Interviewer: A glutamate on one helix of the target, a bacterial DUF86 domain-containing protein, hydrogen-bonds to the backbone of a nanobody's CDR2 loop. Both chains are numbered sequentially.

Target: MPDKDVILSKISRIQRCLRRIKEITNLNPENLDDLLIQDAFILNLQRAVQASIDIAVHIVASEALGLPTSLKDNFRLLFENNIIDENTFKKMQKMAGFRNIAVHDYQSLNIGILKSILTKNLKDLEDFYTIIVHKYDLTSNNI

Starting nanobody: QVQLQESGGGLVQPGGSLRLSCAASGTLESIDLLGWYRQAPGKERELVASIGLLGGTYYAESVEGRFTISRDNVKNTLYLQMNSLKPEDTAMYYCRDLLRGSWGQGTQVTVSS

Modelled complex:
């Protein structure tokens, strides 16, 4: 059984990062043309993705779901063990790829990808943690 | 903590529709994950639907395609539109902050043939 407090702490970070992105960008892709806003967006996005990876890592380890070959491989193990569906797995694996580029190869990021994530893919992080909230009954202590 | 109050329940025939409302004591948008639970007599509470800050939604399989969760930040209200109601939808319905909320009194939905 994974530690629910560890998972809730990481969900709180995802939520704070998503709220910060909404505040700084107003979810308007044209605001990413401002380099200060763009840098703040990238920073908060990579932090939210890292927190999502940390959730997956914690669950895989605590439930002994297998040996991942990389950090993003933890999402495959969640899918193969019926914790998340295939669509969620694929979306989160792509987000882990983005985070890896943002940390290690910042020069490869382009504005088109960033605008697409801002307008279309932020909700994928919400969908991921929402599935985890329900799968691990994280609301049961609020009776 | 934002307090939430359910309303809109009632008696309806199978196939009918109802819209549940959830009024907030503070700013609804301050809650990152909102949702509806229901509890039928003799059963445990179950998630019906949720909506996140960015509008991402989740539905229980039993209600998908029939129920729609929505948030109106102007009216400061969370909604659950329930269509094609079935007798098995009969339950006390609760809205809440899914991670931090307490259970309110709920609003009764009864689907009777």
């Amino acid at each position: 059984m994974p530690d629910k407090d560890v998972i809730l702490s990481k969900i709180s970070r995802i939520q704070r990062c998503l709220r910060r992105i909404k505040e700084i960008t107003n979810l308007n892709p044209e605001n990413l043309d401002d380099l200060l806003i763009q840098d703040a967006f990238i920073l908060n996005l990579q932090r939210a993705v890292q927190a999502s990876i940390d959730i997956a890592v914690h669950i895989v380890a605590s439930e002994a779901l297998g040996l991942p070959t990389s950090l993003k491989d933890n999402f495959r193990l969640l899918f193969e063990n019926n914790i998340i569906d295939e669509n969620t797995f694929k979306k989160m694996q792509k987000m882990a790829g983005f985070r890896n580029i943002a940390v290690h190869d910042y020069q490869s990021l382009n504005i088109g990808i960033l605008k697409s994530i801002l307008t279309k893919n932020l909700k994928d992080l919400e969908d991921f943690y929402t599935i985890i909230v329900h799968k691990y009954d994280l609301t049961s202590n609020n009776i | 903590q934002v307090q939430l109050q359910e309303s809109g329940g009632g008696l309806v025939q199978p196939g009918g529709s109802l819209r549940l409302s959830c009024a907030a004591s503070g700013t609804l948008e301050s809650i990152d994950l909102l949702g509806w639970y229901r509890q039928a007599p003799g059963k445990e509470r179950e998630l019906v639907a949720s909506i996140g800050l960015l509008g991402g939604t989740y539905y229980a399989e039993s209600v998908e395609g029939r129920f729609t969760i929505s948030r109106d930040n102007v009216k400061n209200t969370l909604y659950l539109q329930m269509n094609s109601l079935k007798p098995e939808d009969t339950a006390m319905y609760y809205c809440r902050d899914l991670l931090r909320g307490s259970w309110g009194q709920g609003t009764q939905v009864t689907v009777s043939s």

What surrounds it?

Designer: That is target E126. The nanobody's CDR1 pairs acidic residues with target R19 and K22, while CDR3 rests on target V133. All structures and binding effects here are computed, and none has been checked by experiment.

Interviewer: Take the nanobody mutations Y to L at position 58 and R to V at position 96.

Designer: The pair scores below the start. In CDR2, L58 keeps tyrosine's packing on target T130, I131 and H134, and CDR3 position 96 only grazes the target either way. The contacts leave the drop unexplained.

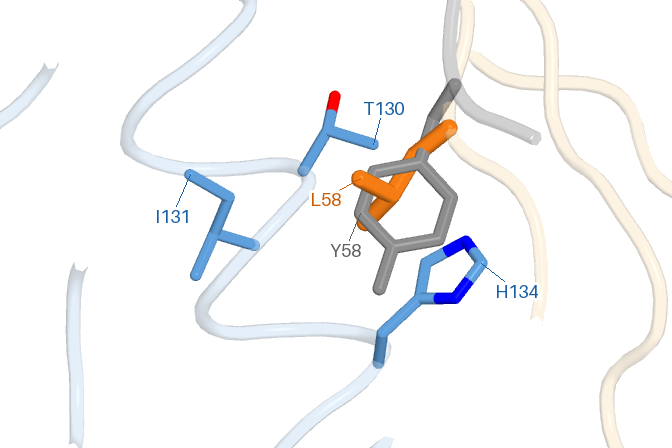
Y to L at position 58 beside T130, I131 and H134, with the old side chain gray, the new one orange and target residues blue. Only one of the repeated predictions is pictured each time, with dashes for its possible hydrogen bonds; the text goes by what most predictions agree on, which may be fewer bonds.

Interviewer: What about D to L at position 32 with R to I at position 100?

Designer: That ranks far lower, with no reliable docking. In CDR1, D32 packs on target Q15 and forms a salt bridge with target R19, which leucine cannot make. R100 has little contact, but may share the blame.

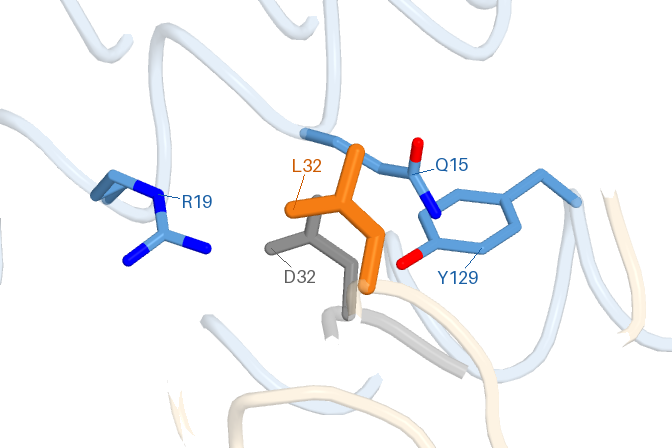
D to L at position 32, with target Q15, R19 and Y129.

Interviewer: S to T at position 50, and G to F at position 101?

Designer: Binding is predicted to be much weaker. T50 loses serine's faint contact with target H134, though F101 packs on target N142 and nanobody R96 gains a hydrogen bond to target T139. These contacts don't account for the fall.

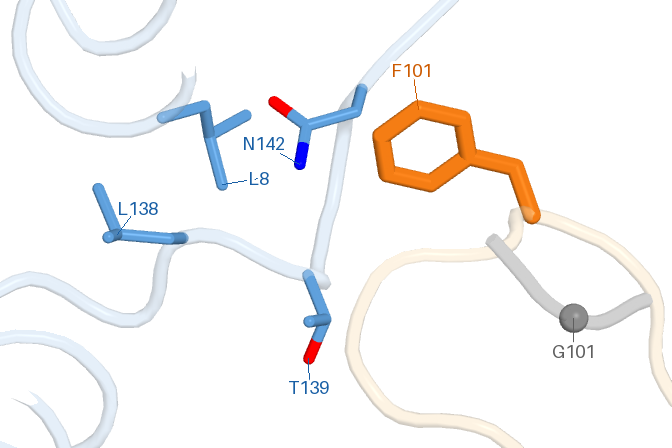
G to F at position 101 near target L8, L138, T139 and N142, with the old binder overlaid on the new pose.

Interviewer: G to A at position 56 alone?

Designer: It scores above the start and becomes the working design. Alanine keeps glycine's backbone bond to target E126 and adds packing on E126 and D127, so its methyl probably fills a small gap. Nanobody L98 also gains a backbone bond with target S140.

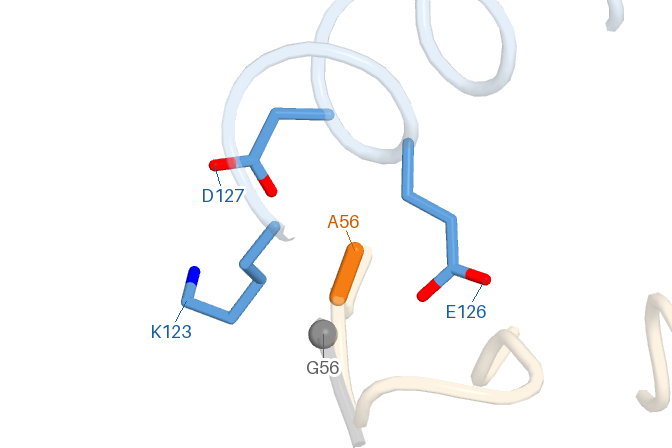
G to A at position 56, with target K123, E126 and D127.

Interviewer: In CDR3, L to F at position 99 and G to P at position 101?

Designer: This version is predicted to bind more tightly, and both mutations carry forward. Leucine packs on target V133, while the larger ring also reaches target L8, a good hydrophobic match. P101 gives up glycine's backbone bond to target S140 but may stiffen the loop. Neither can take sole credit.

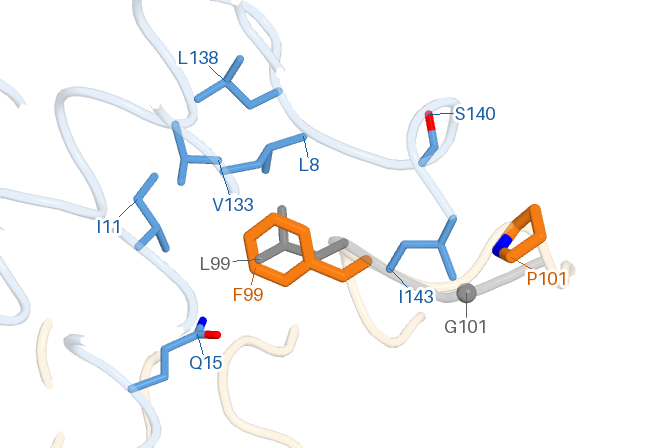
L to F at position 99 and G to P at position 101, with target L8, V133 and S140.

Interviewer: D to W at position 32?

Designer: It scores far below the working design. Tryptophan packs on target Q15, L18 and R19, but the salt bridge disappears, and nanobody L53 and Y58 lose some packing. Bulk seems a poor substitute for charge here.

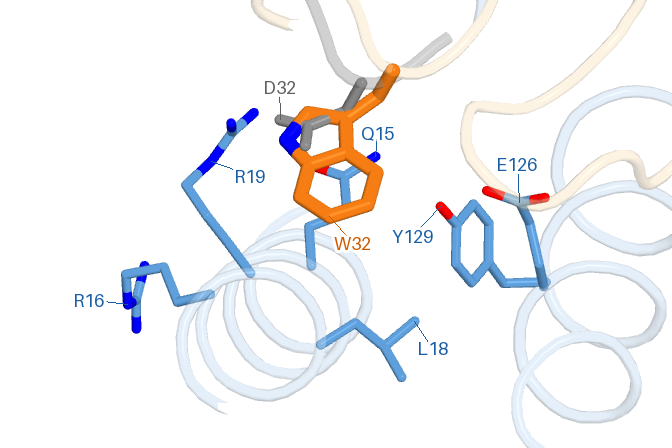
D to W at position 32, with target Q15, L18 and R19.

Interviewer: L to Y at position 98?

Designer: That ranks lower. Tyrosine extends leucine's packing from target T139 to V133 and H134, but loses the backbone bond with S140. Nanobody F99 also leaves target V133, suggesting that the rings compete for space.

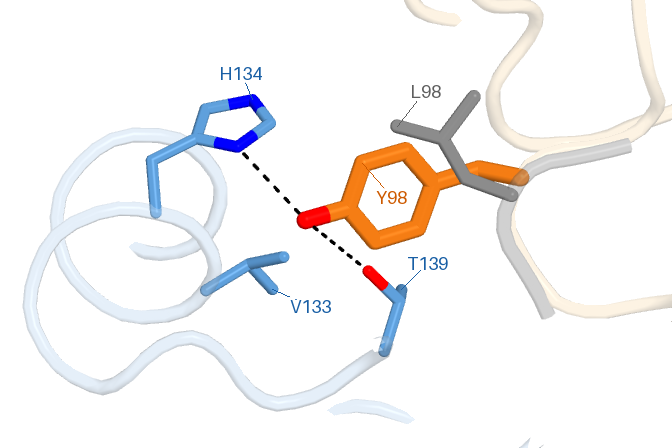
L to Y at position 98, with target V133, H134 and T139.

Interviewer: S to P at position 50 with R to K at position 100?

Designer: They rank about level, so the working design stands. Proline trades serine's hydrogen bond to target H134 for packing on T130, and position 100 stays peripheral. Gains at nanobody L33 and Y37 may offset losses at L98 and F99.

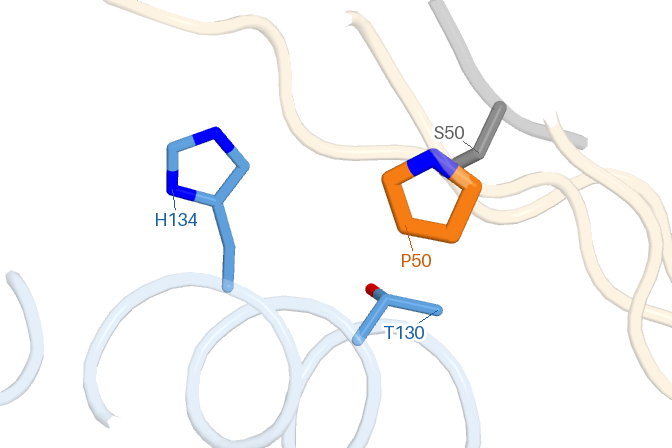
S to P at position 50, with target T130 and H134.

Interviewer: G to Y at position 52 and F to Y at position 99?

Designer: The result ranks far lower, without a trustworthy pose. G52 lies close to target E126, where a ring may not fit, and tyrosine brings a hydroxyl to the greasy L8 and V133 patch. Either could be responsible.

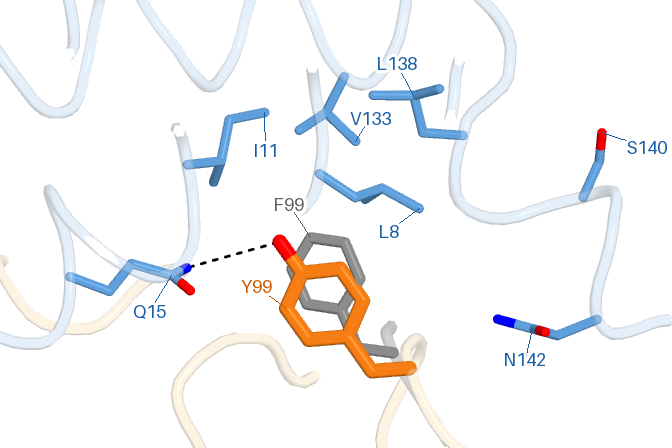
F to Y at position 99, with target L8, I11, Q15 and V133.

Interviewer: A to P at position 56?

Designer: It is predicted to bind far more weakly. Proline packs on target K123 and E126, but lacks the backbone NH to donate a hydrogen bond. The bonds to E126 from both position 56 and nanobody G55 vanish, which likely explains the cost.

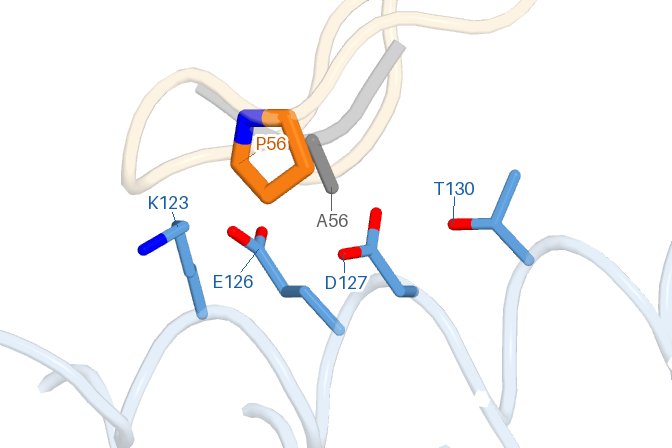
A to P at position 56, with target K123, E126 and D127.

Interviewer: R to P at position 96, together with F to Y at position 99?

Designer: They score well below the working design. P96 loses arginine's packing on target S140. Y99 leaves target L8 and V133 to pack and hydrogen-bond with Q15. The hydroxyl may draw the ring away, though proline could also distort the loop.

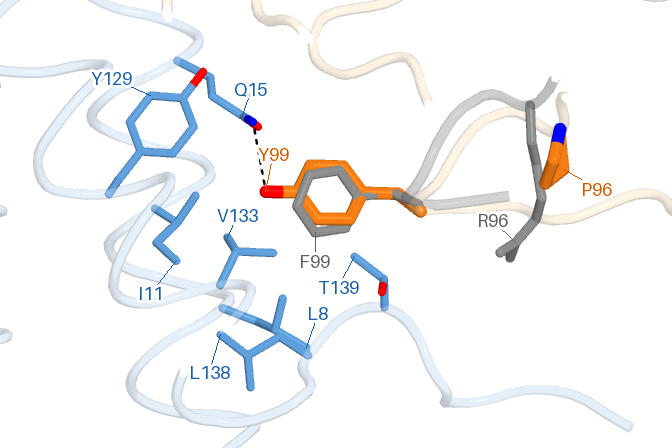
F to Y at position 99 and R to P at position 96, with target L8, Q15 and V133.

Interviewer: D to L at position 32, now with Y to S at position 58?

Designer: That ranks much lower. Leucine packs on target Q15 and R19 without a salt bridge, and serine keeps target H134 but loses T130. Nanobody E29, L98 and F99 shed contacts too. The pattern fits a need for charge at 32, though serine may contribute.

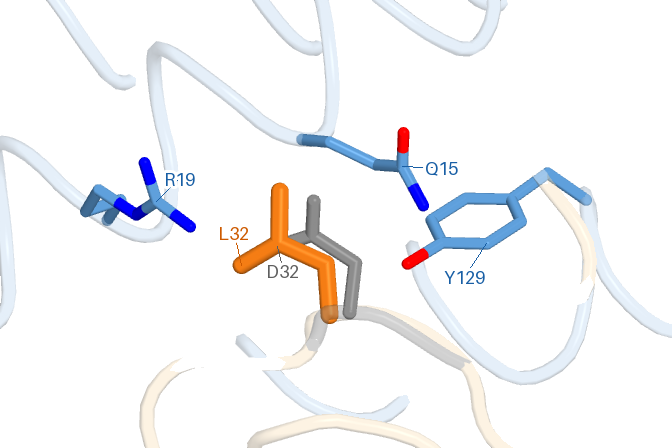
D to L at position 32 in this pairing, with target Q15, R19 and Y129.

Interviewer: L to Q at position 33 and L to N at position 53?

Designer: The ranking is essentially unchanged, and neither is kept. Q33 swaps packing on target V133 for hydrogen bonds to Y129 and T130. N53 loses packing on target R19 and K22 but retains the backbone bond to E126. Polar gains may balance these and other losses.

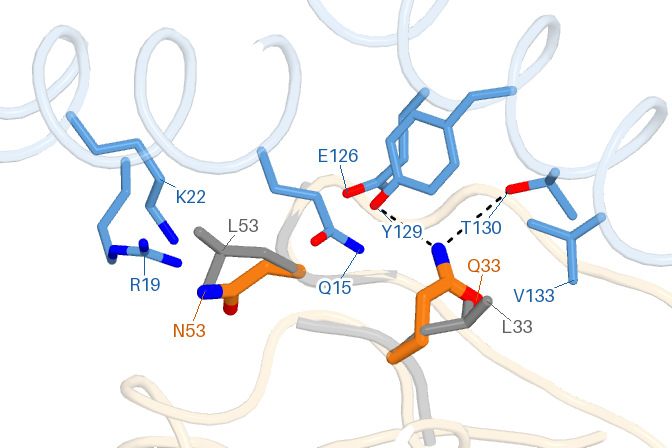
L to Q at position 33 and L to N at position 53, with target R19, K22, E126, Y129 and T130.

Interviewer: L to V at both positions 34 and 98?

Designer: This ranks higher and becomes the working design. Position 34 has no stable target contact before or after. V98 packs on target H134 as well as T139, and its backbone bonds to T139 instead of S140. Nanobody F99 gains target T139, and S30 bonds to target R19. The shorter side chain may seat CDR3 better, but V34 could help indirectly.

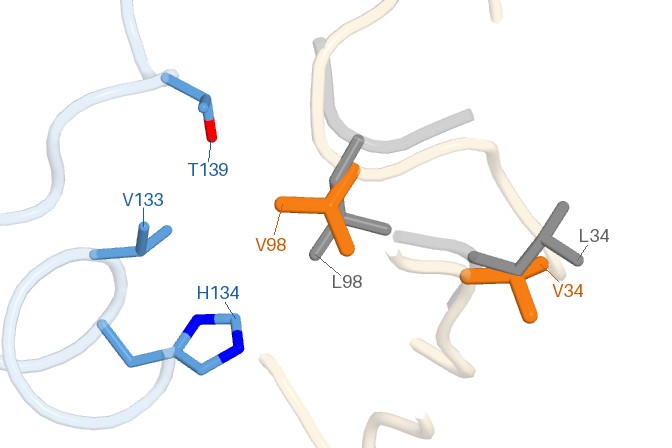
L to V at positions 98 and 34, with target V133, H134 and T139.

Interviewer: L to I at position 33 with G to R at position 55?

Designer: Predicted binding is weaker. I33 packs on target Y129, which leucine only brushes, and R55 keeps the backbone bond to target E126. However, nanobody V98 and F99 lose contacts around target H134 and T139, so the cost may arise indirectly in CDR3.

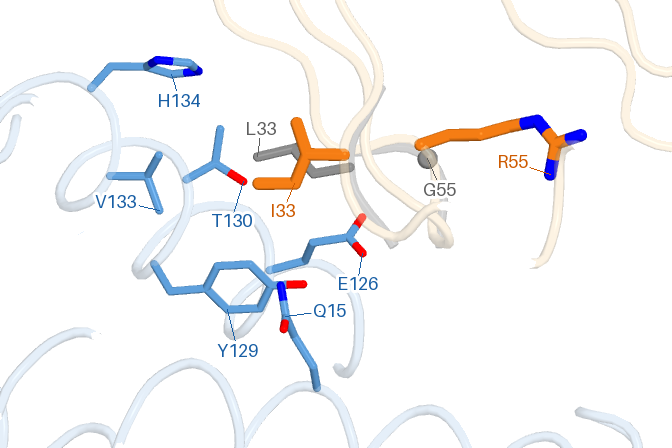
L to I at position 33 and G to R at position 55, with target E126, Y129 and H134.

Interviewer: S to D at position 30 and A to L at position 56?

Designer: The pair scores far below the working design, and no convincing complex emerges. S30 binds target R19 through its backbone, while A56 sits against target E126 and D127. Leucine may be too large there, but aspartate's effect can't be separated.

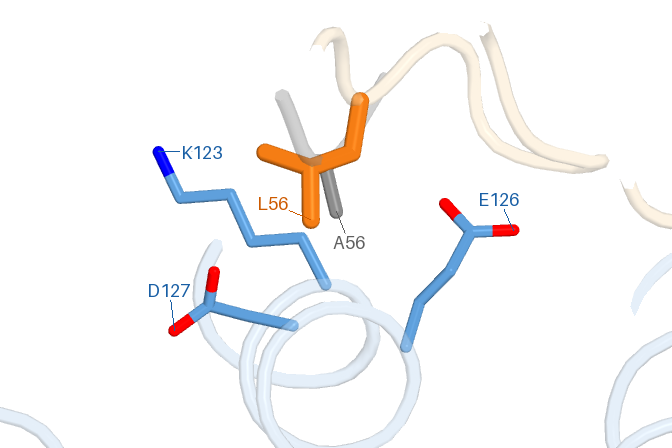
A to L at position 56, with target K123, E126 and D127.

Interviewer: G to N at position 52?

Designer: It ranks far lower, with the placement uncertain. Glycine only skims target E126, yet both replacements fare badly, this one unaccompanied. The loop probably needs glycine's small size or backbone freedom.

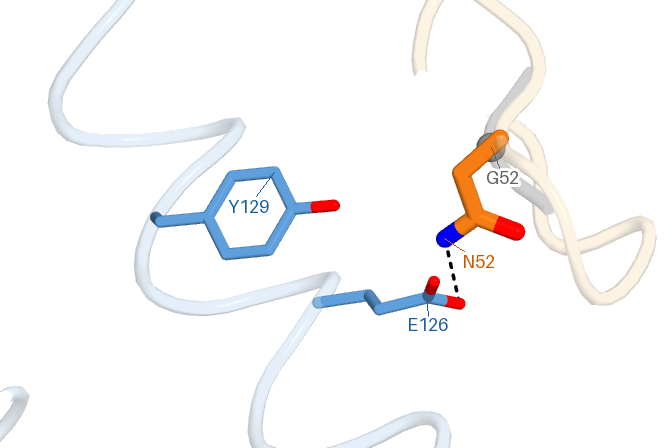
G to N at position 52, with target E126 and Y129.

Interviewer: S to V at position 50 and F to S at position 99?

Designer: Much weaker binding is predicted. V50 loses the hydrogen bond to target H134, and S99 loses the ring's packing on target L8, V133 and T139. Nanobody V98 also loosens. Since losing the serine bond is tolerated in the proline round, the missing ring is the likelier cause.

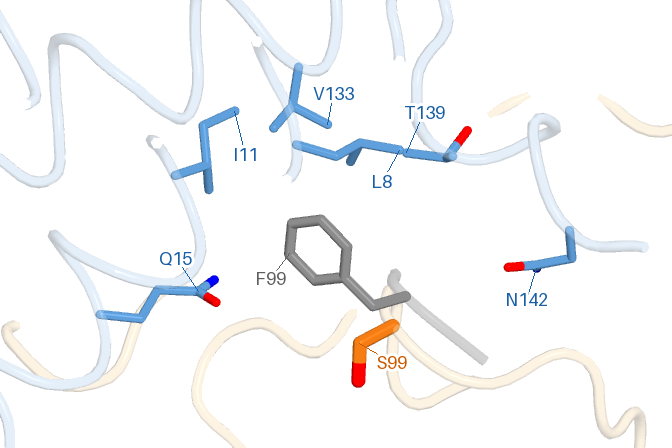
F to S at position 99, with target L8, V133 and T139.

Interviewer: Which design comes out best overall?

Designer: The one combining V34, A56, V98, F99 and P101. It ranks far above the start, with a confidently predicted interface.

Its sequence: QVQLQESGGGLVQPGGSLRLSCAASGTLESIDLVGWYRQAPGKERELVASIGLLGATYYAESVEGRFTISRDNVKNTLYLQMNSLKPEDTAMYYCRDVFRPSWGQGTQVTVSS

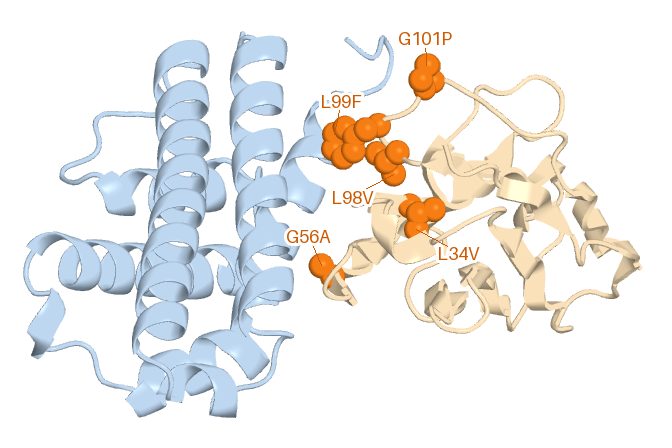
The final complex, with the target pale blue, the binder pale orange and side chains that differ from the start as orange spheres.

Interviewer: What does this target want from a binder?

Designer: The predictions favor a CDR2 backbone free to hydrogen-bond with target E126, with glycine at 52, alanine at 56 and leucines packing at 53 and 54. They favor acidic D32 and E29 opposite target R19 and K22, and retain Y58 along target T130, I131 and H134. In CDR3, they favor compact V98 by target H134 and T139, beside the nonpolar F99 ring on target L8 and V133, though both arrive in paired mutations.

They argue against hydrophobic replacements at 32, larger residues at 52, proline at 56 and tyrosine at 98, and less certainly against leucine at 56 or polar side chains at 99.